A nanobody against a tapeworm fatty-acid binding protein

The surface this nanobody covers has a helical stretch rich in hydrophobic side chains, next to loops and strands that carry threonines, methionines and basic residues. It belongs to a cytosolic fatty-acid binding domain protein from the tapeworm family Hymenolepididae. All structures and binding changes here come from a prediction model, not from laboratory measurement.

Here is the target: MEPFIGCWKYQTHENFDKFLNCVGVPYLISKIAVRMPASLSFARTENPDEYRTELSTITKTTGGIFKVGEGFQESTMRGGFMDSKIWLEDGVMKQEQNTDKGLIRTTRKIEGDTMFVTYNVGNIDSSQTYVKTS

And here is the starting nanobody: QVQLQESGGGLVQAGGSLRLSCAASGSIASKSPMGWYRQAPGKEREFVATIFSDGIAFYADSVKGRFTISRDNAKNTVYLQMNSLKPEDTAVYYCAVLEWDYNTGKLYADYWGQGTQVTVSS

This is the structural model for those sequences.
Amino acid sequence: MEPFIGCWKYQTHENFDKFLNCVGVPYLISKIAVRMPASLSFARTENPDEYRTELSTITKTTGGIFKVGEGFQESTMRGGFMDSKIWLEDGVMKQEQNTDKGLIRTTRKIEGDTMFVTYNVGNIDSSQTYVKTS
Amino acid sequence: QVQLQESGGGLVQAGGSLRLSCAASGSIASKSPMGWYRQAPGKEREFVATIFSDGIAFYADSVKGRFTISRDNAKNTVYLQMNSLKPEDTAVYYCAVLEWDYNTGKLYADYWGQGTQVTVSS
């Protein structure tokens, strides 16, 4: 978890608008969404082996508290929760989120101060990059 | 918190023009995509246009080519220039701070102005 600890600001994407279209987001909204600011953080809690993840927009924050490899409830923007799991494979962070649009699979890989993120649902892949801010 | 105040509405003939203004307060507004929604009597609010802090803008198909959104970041003010107005543009126009709900895939807003009436007569 150590390389992922800190705050990461969304920078760029590849095909994330098309990924959104495939999960039912209209074209115009997908073009707006990929320009929205976002920050992702991972932090340790006071408890050993326990971490906090947060995804923040300008006005909202979602996320949860997890232990690596254990399922947890991840909050959603409008007050609900989804089943989520975060684990490590050879230094790559993996996440699975159970949504009403299907299982979303995410990978996160660190290279210097850049986090490379991939998303998958069904046969559709996308990517984003984040830059460490703290 | 964000406070939003619209102005510039009124009565205009079809084919005419109006310019709406939205004065915003608070640091959230200066960093946020801001935009316009409208609501005709008996209808749901609908998206009209948005502009990001860097000046990139998006429009609903129904107003594209006729309306222009602009932003003065120093004054924390957003403008909507409405040209070639049609009777179907008649509505209360609301300024909003736009948010993207990445869980539902929908645009929404928690911060709205009080609205300004635009009436376009035939």
């Amino acid at each position: 978890m150590e390389p992922f600890i800190g705050c990461w600001k969304y920078q760029t994407h590849e095909n994330f608008d098309k990924f959104l279209n495939c999960v039912g987001v209209p074209y115009l909204i997908s073009k707006i969404a990929v320009r929205m600011p976002a920050s992702l953080s991972f932090a340790r809690t006071e408890n050993p082996d326990e971490y906090r993840t947060e995804l923040s927009t300008i006005t909202k924050t979602t996320g949860g508290i997890f232990k690596v490899g254990e399922g947890f409830q991840e909050s959603t923007m409008r007050g609900g929760f989804m089943d989520s799991k975060i684990w490590l494979e050879d230094g790559v962070m993996k996440q699975e989120q159970n949504t009403d649009k299907g299982l979303i699979r995410t990978t996160r890989k660190i290279e210097g101060d850049t986090m490379f993120v991939t998303y998958n649902v069904g046969n559709i892949d996308s990517s984003q990059t984040y830059v460490k801010t703290s | 918190q964000v406070q939003l105040q619209e102005s510039g509405g009124g009565l205009v003939q079809a084919g005419g023009s109006l310019r709406l203004s939205c004065a915003a307060s608070g640091s959230i507004a200066s960093k946020s995509p801001m935009g316009w929604y409208r609501q005709a009597p008996g209808k749901e609010r609908e998206f009209v246009a948005t502009i990001f802090s860097d000046g990139i803008a998006f429009y609903a198909d129904s107003v594209k080519g006729r309306f222009t959104i602009s932003r003065d970041n120093a004054k924390n003010t957003v403008y909507l220039q409405m040209n070639s107005l049609k009777p179907e543009d008649t509505a209360v126009y609301y300024c909003a701070v736009l948010e993207w709900d990445y869980n539902t895939g929908k645009l929404y807003a928690d911060y709205w102005g009080q609205g300004t009436q635009v009436t376009v007569s035939s």

Numbering runs sequentially along each chain, without an antibody scheme. Every mutation is in the nanobody, and each trial builds on and is compared with the best design so far.

We begin in CDR1 with S32T, at a serine that just brushes target I58. Predicted binding is about the same. Threonine does rest against I58, but one extra methyl group seems to add little, so serine stays.

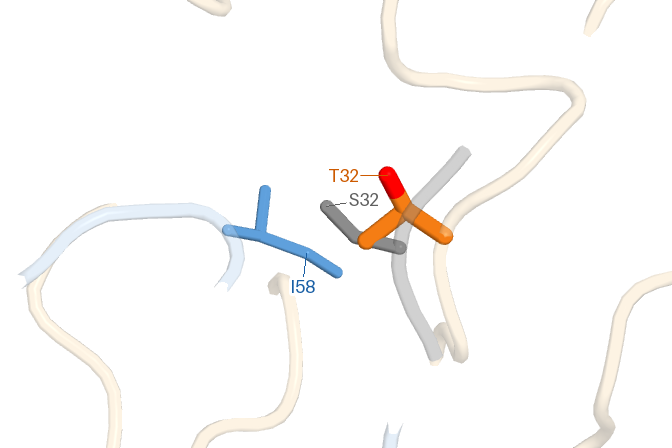
S32T beside target I58, with the old side chain gray, the new one orange and the target blue. Throughout, dashed lines are the polar contacts of just the one model drawn; only those that persist from model to model count as bonds in the text.

Next comes K31Y/F52H/T104W. Binder K31 and T104 graze target I58 and K101 respectively, while F52 in CDR2 lies against the target's helical I32 and R35 and the adjoining M36. Computed binding goes down sharply. The model cannot place this variant reliably; polar histidine may suit that helix poorly, though any of the mutations could be responsible.

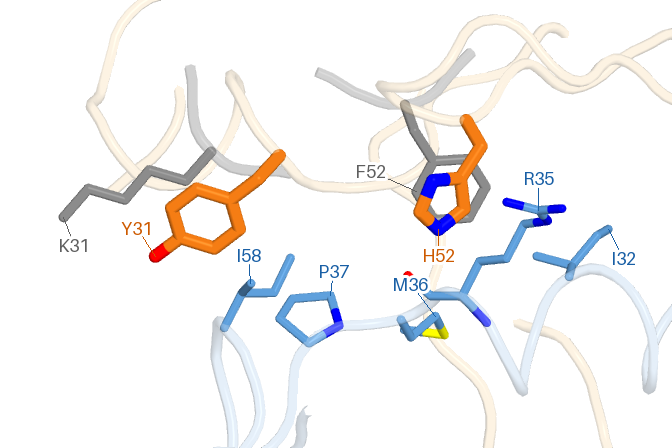
F52H and K31Y with target I32, R35, M36, P37 and I58.

L107R changes a CDR3 leucine that sits on target I29 and I32. It is predicted to weaken binding greatly, and no dependable complex emerges. A charged group is probably costly to bury against these isoleucines.

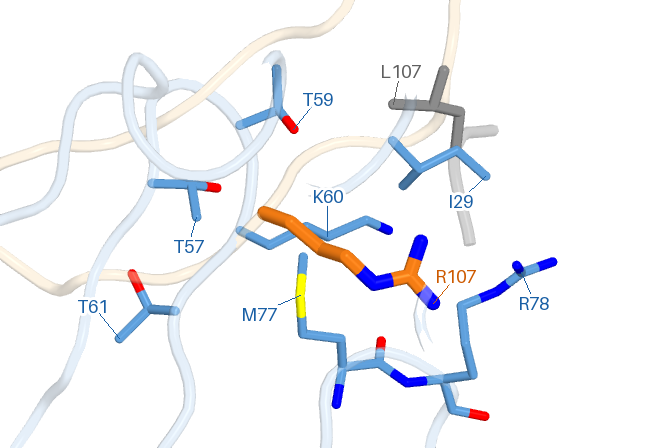
L107R, overlaid on the earlier pose, with target I29, T57, T59, K60, T61, M77 and R78.

F52S swaps the ring covering target I32, R35 and M36 for a small polar side chain. Predicted affinity is far lower, and the binding position becomes uncertain. The helix likely needs a broad nonpolar partner here, which would also fit the histidine result.

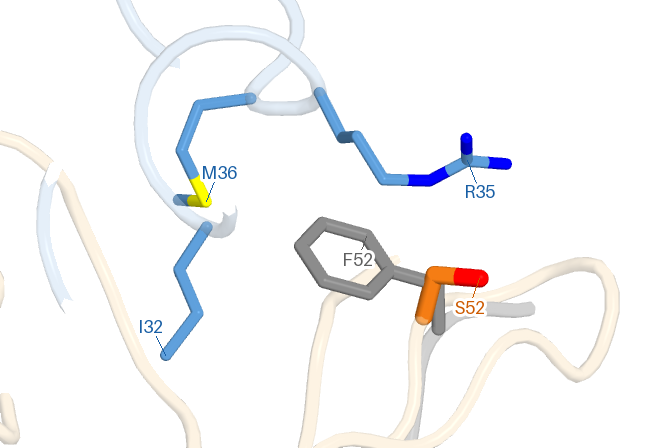
F52S, overlaid on the earlier pose, with target I32, R35 and M36.

In P33S/D101N/D110Q, the proline touches target M36, the first aspartate meets target M77 and R78, and the second forms a salt bridge with target K60. The variant is far inferior by the score and has no convincing placement. Removing negative charge beside basic loops is a plausible cause, inseparable here from losing the proline.

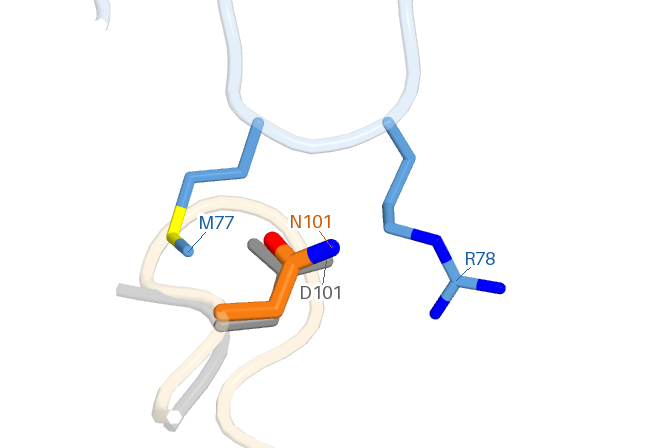
D101N, overlaid on the earlier pose, with target M77 and R78.

G105F puts a ring on a CDR3 glycine that only skims target V25, P26 and I29. Predicted binding is stronger. The phenylalanine reaches target L20, V23, V25 and K101, although binder Y108 loses touch with target K60. The ring probably fills hydrophobic space that glycine leaves empty. We carry it forward.

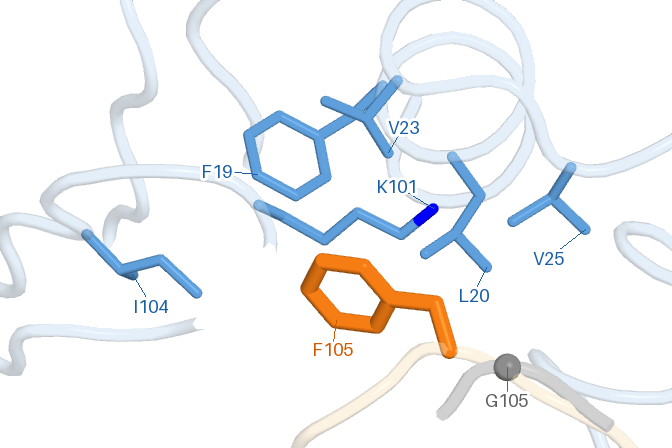
G105F among target F19, L20, V23, V25, K101 and I104.

Now consider L98F/E99Q/F105G. The leucine scarcely meets target M36, the glutamate hydrogen-bonds to target T57 and T59, and the phenylalanine is the ring just added. Computed binding falls steeply, leaving no trustworthy structure. Losing the ring presumably hurts, but the starting design docks with glycine there, so the other mutations probably contribute.

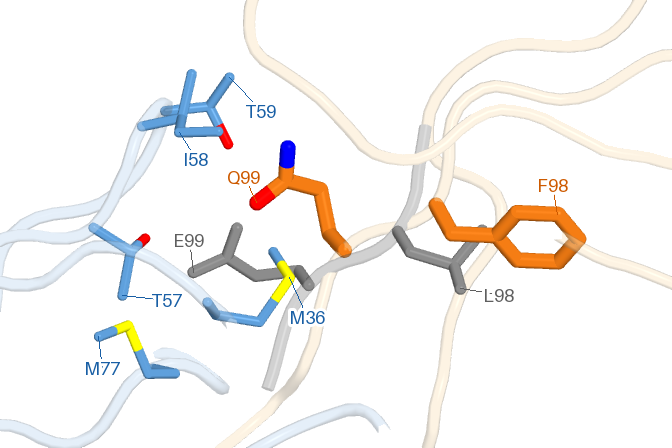
E99Q and L98F with target M36, T57, I58, T59 and M77.

S32F/Y108W/D110S alters the serine near target I58, a tyrosine against target M77 and R78, and the aspartate paired with target K60. Predicted affinity is lower. The phenylalanine contacts target I58 and T59, the tryptophan trades R78 for K60, and the new serine hardly reaches T59. The lost salt bridge may outweigh the added packing.

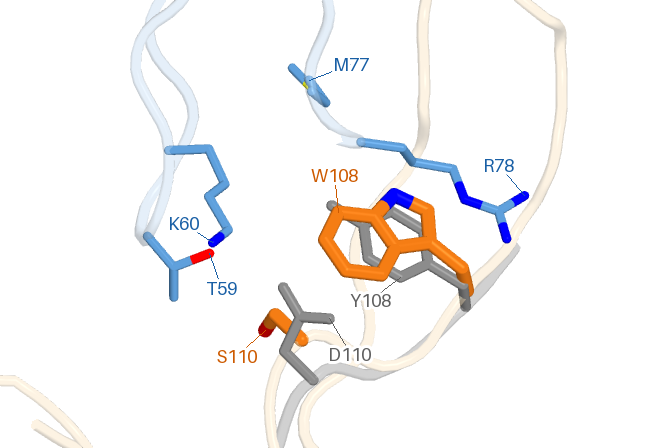
Y108W and D110S with target T59, K60, M77 and R78.

D101E/F105L/L107T lengthens the aspartate beside target M77 and R78, replaces the ring on target L20 and V23 with leucine, and places a hydroxyl by target I29 and I32. Predicted binding is much weaker. Without a reliable complex, we can only suspect that CDR3 loses too much hydrophobic surface.

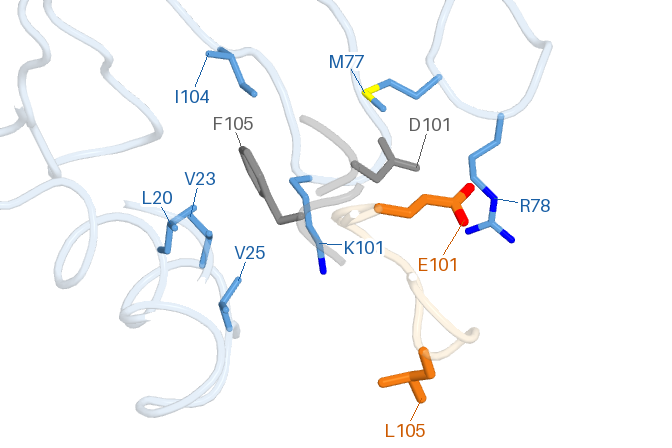
F105L and D101E, overlaid on the earlier pose, with target L20, V23, V25, M77, R78, K101 and I104.

With K31I/P33T/N103P, we change the lysine grazing target I58, the proline on target M36, and an asparagine that touches target T76 and hydrogen-bonds to the backbone of target M77. Computed binding goes up. Isoleucine settles on I58, threonine keeps M36, and the new proline meets target M82. Binder D101 takes over the backbone bond, while binder Y102 leaves target T57 and M77 for F16. Added nonpolar contact and a reshaped CDR3 may both help, and all three mutations are kept.

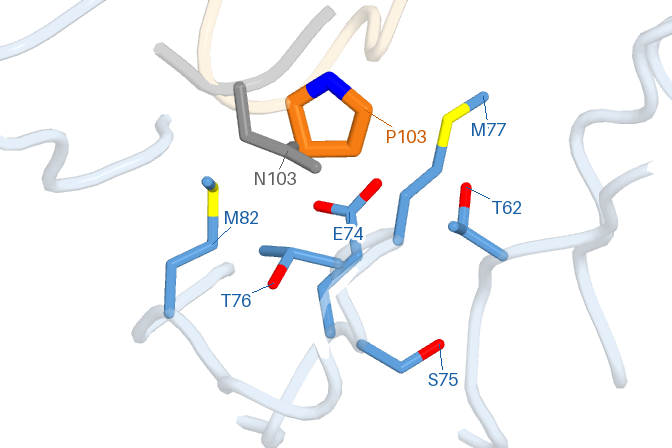
N103P with target T62, E74, S75, T76, M77 and M82.

E99H/T104S/L107V replaces the glutamate bonded to target T57 and T59, and trims both a threonine on target T76 and the leucine on target I29 and I32. Predicted affinity is much lower, and the model finds no credible arrangement. Histidine may fail to reproduce the glutamate's hydrogen bonds, and valine may fall short of the helix, but we cannot separate these effects.

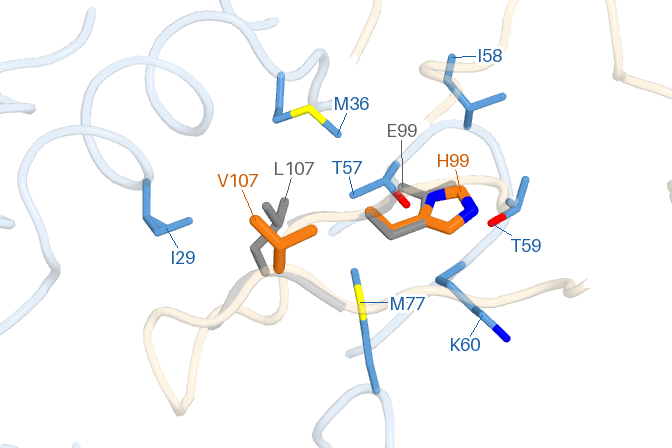
E99H and L107V, overlaid on the earlier pose, with target I29, M36, T57, I58, T59, K60 and M77.

S32A removes a hydroxyl at the fringe of target I58 and T59. Predicted affinity is essentially unchanged. Alanine only brushes I58. The hydroxyl seems to do little, and the best design so far retains serine.

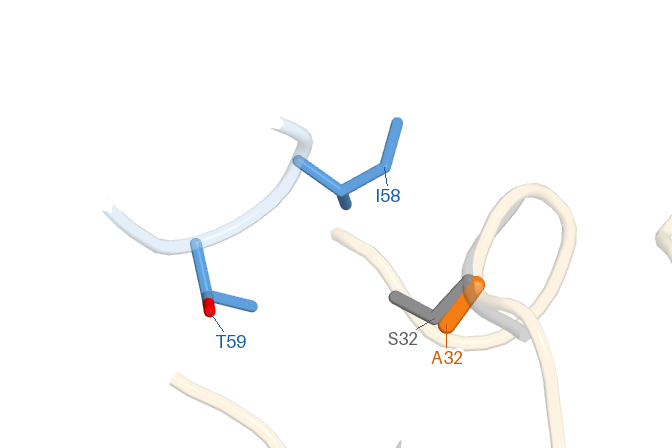
S32A beside target I58 and T59.

S32A/Y102N/P103L combines that alanine with two CDR3 mutations. The tyrosine lies against target F16, A38 and L55 and hydrogen-bonds to target Q128, while the proline touches target M82. This combination is superior by the score. Asparagine keeps only F16, leucine spreads across target E74, T76 and M82, and binder K106 loses a salt bridge to target D100. Since alanine alone is neutral, the gain probably comes from the CDR3 pair, perhaps through the leucine's wider reach. All three mutations go forward.

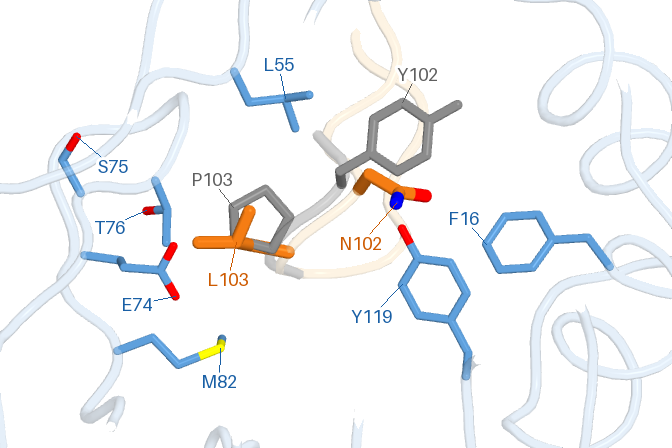
Y102N and P103L with target F16, L55, E74, S75, T76, M82 and Y119.

In A32H/L107F/Y108V, the alanine is close to target I58, the leucine covers target I29 and I32, and the tyrosine leans on target M77 and R78. Computed binding goes down a long way. Histidine meets target P37 and I58, phenylalanine adds target M36, and valine keeps the tyrosine's partners, so these contacts do not explain the drop. Elsewhere, binder E99 leaves target K60 and M77, and binder D54 gains a salt bridge to target R35, which may signal a shifted fit.

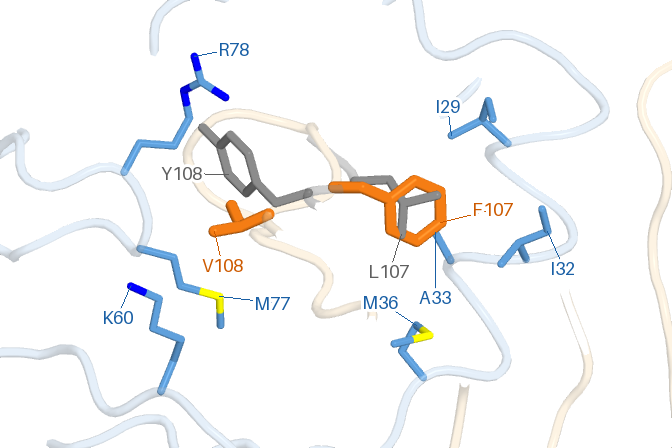
L107F and Y108V with target I29, I32, A33, M36, K60, M77 and R78.

L98F/E99P/W100Y rewrites three neighbors in CDR3: the leucine near target M36, the glutamate bonded to target T57 and T59, and a tryptophan among target L20, V25, A33 and M36. It is predicted to weaken binding severely, and the complex is too uncertain to interpret. Proline cannot make the glutamate's hydrogen bonds and tyrosine offers less nonpolar surface, either of which could matter.

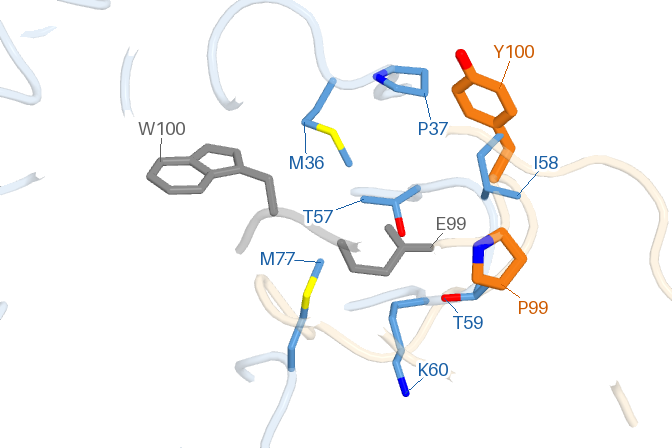
W100Y and E99P, overlaid on the earlier pose, with target M36, P37, T57, I58, T59, K60 and M77.

F58Y/F105Q/D110T changes a CDR2 ring on target L28, K31, I32 and R35, the CDR3 ring now on target F19, L20, V23 and I104, and the aspartate now bridging target K60 and R78. Predicted binding is far weaker. Tyrosine keeps the same partners, but glutamine retains only V23, and threonine exchanges the salt bridges for a hydrogen bond to target T59. Binder E99 and N102 also lose contacts. The vacated hydrophobic patch and the missing charge are the likelier causes.

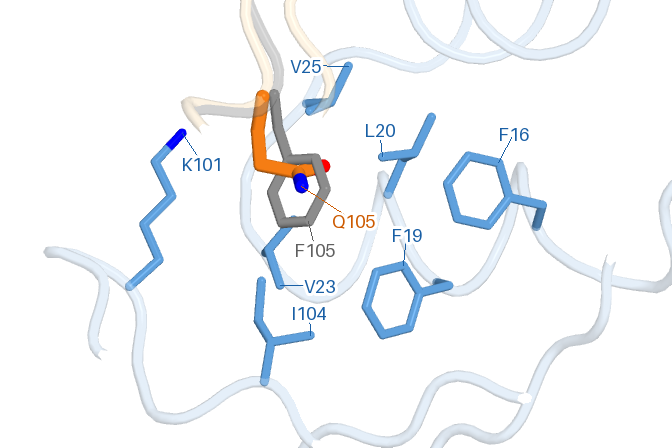
F105Q with target F16, F19, L20, V23, V25, K101 and I104.

The best design overall carries K31I/S32A/P33T/Y102N/N103L/G105F. Its predicted binding is far stronger than that of the starting nanobody, and the model is confident about its interface.

Here is its sequence: QVQLQESGGGLVQAGGSLRLSCAASGSIASIATMGWYRQAPGKEREFVATIFSDGIAFYADSVKGRFTISRDNAKNTVYLQMNSLKPEDTAVYYCAVLEWDNLTFKLYADYWGQGTQVTVSS

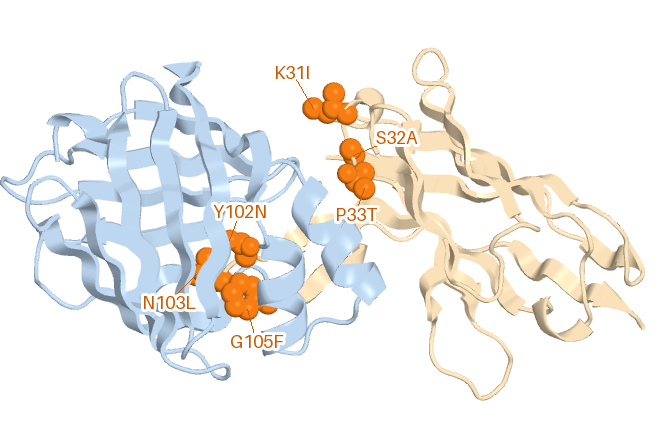
The final complex, with the target pale blue, the binder pale orange and the side chains that differ from the start as orange spheres.

So what does this target want? The predictions favor hydrophobic cover for its helices, supplied by binder F52, F58, W100, F105 and L107. Single mutations support phenylalanine at 52 and 105 and leucine at 107; the case for F58 and W100 rests mainly on their contacts. Against the target's loops, the predictions favor acidic side chains, with binder E99 bonding to target T57 and T59, D101 to the backbone of target M77, and D110 to target K60 and R78. That evidence comes from combined mutations, as does the support for nonpolar side chains at binder positions 31 and 103.

Binder position 32 accepts serine, threonine or alanine with little computed effect. What the predictions disfavor is polarity or charge in place of the hydrophobic residues facing the helices, and loss of the acidic side chains facing the loops. Even conservative swaps at binder position 107 deserve caution, since every variant that replaces this leucine has much weaker predicted binding.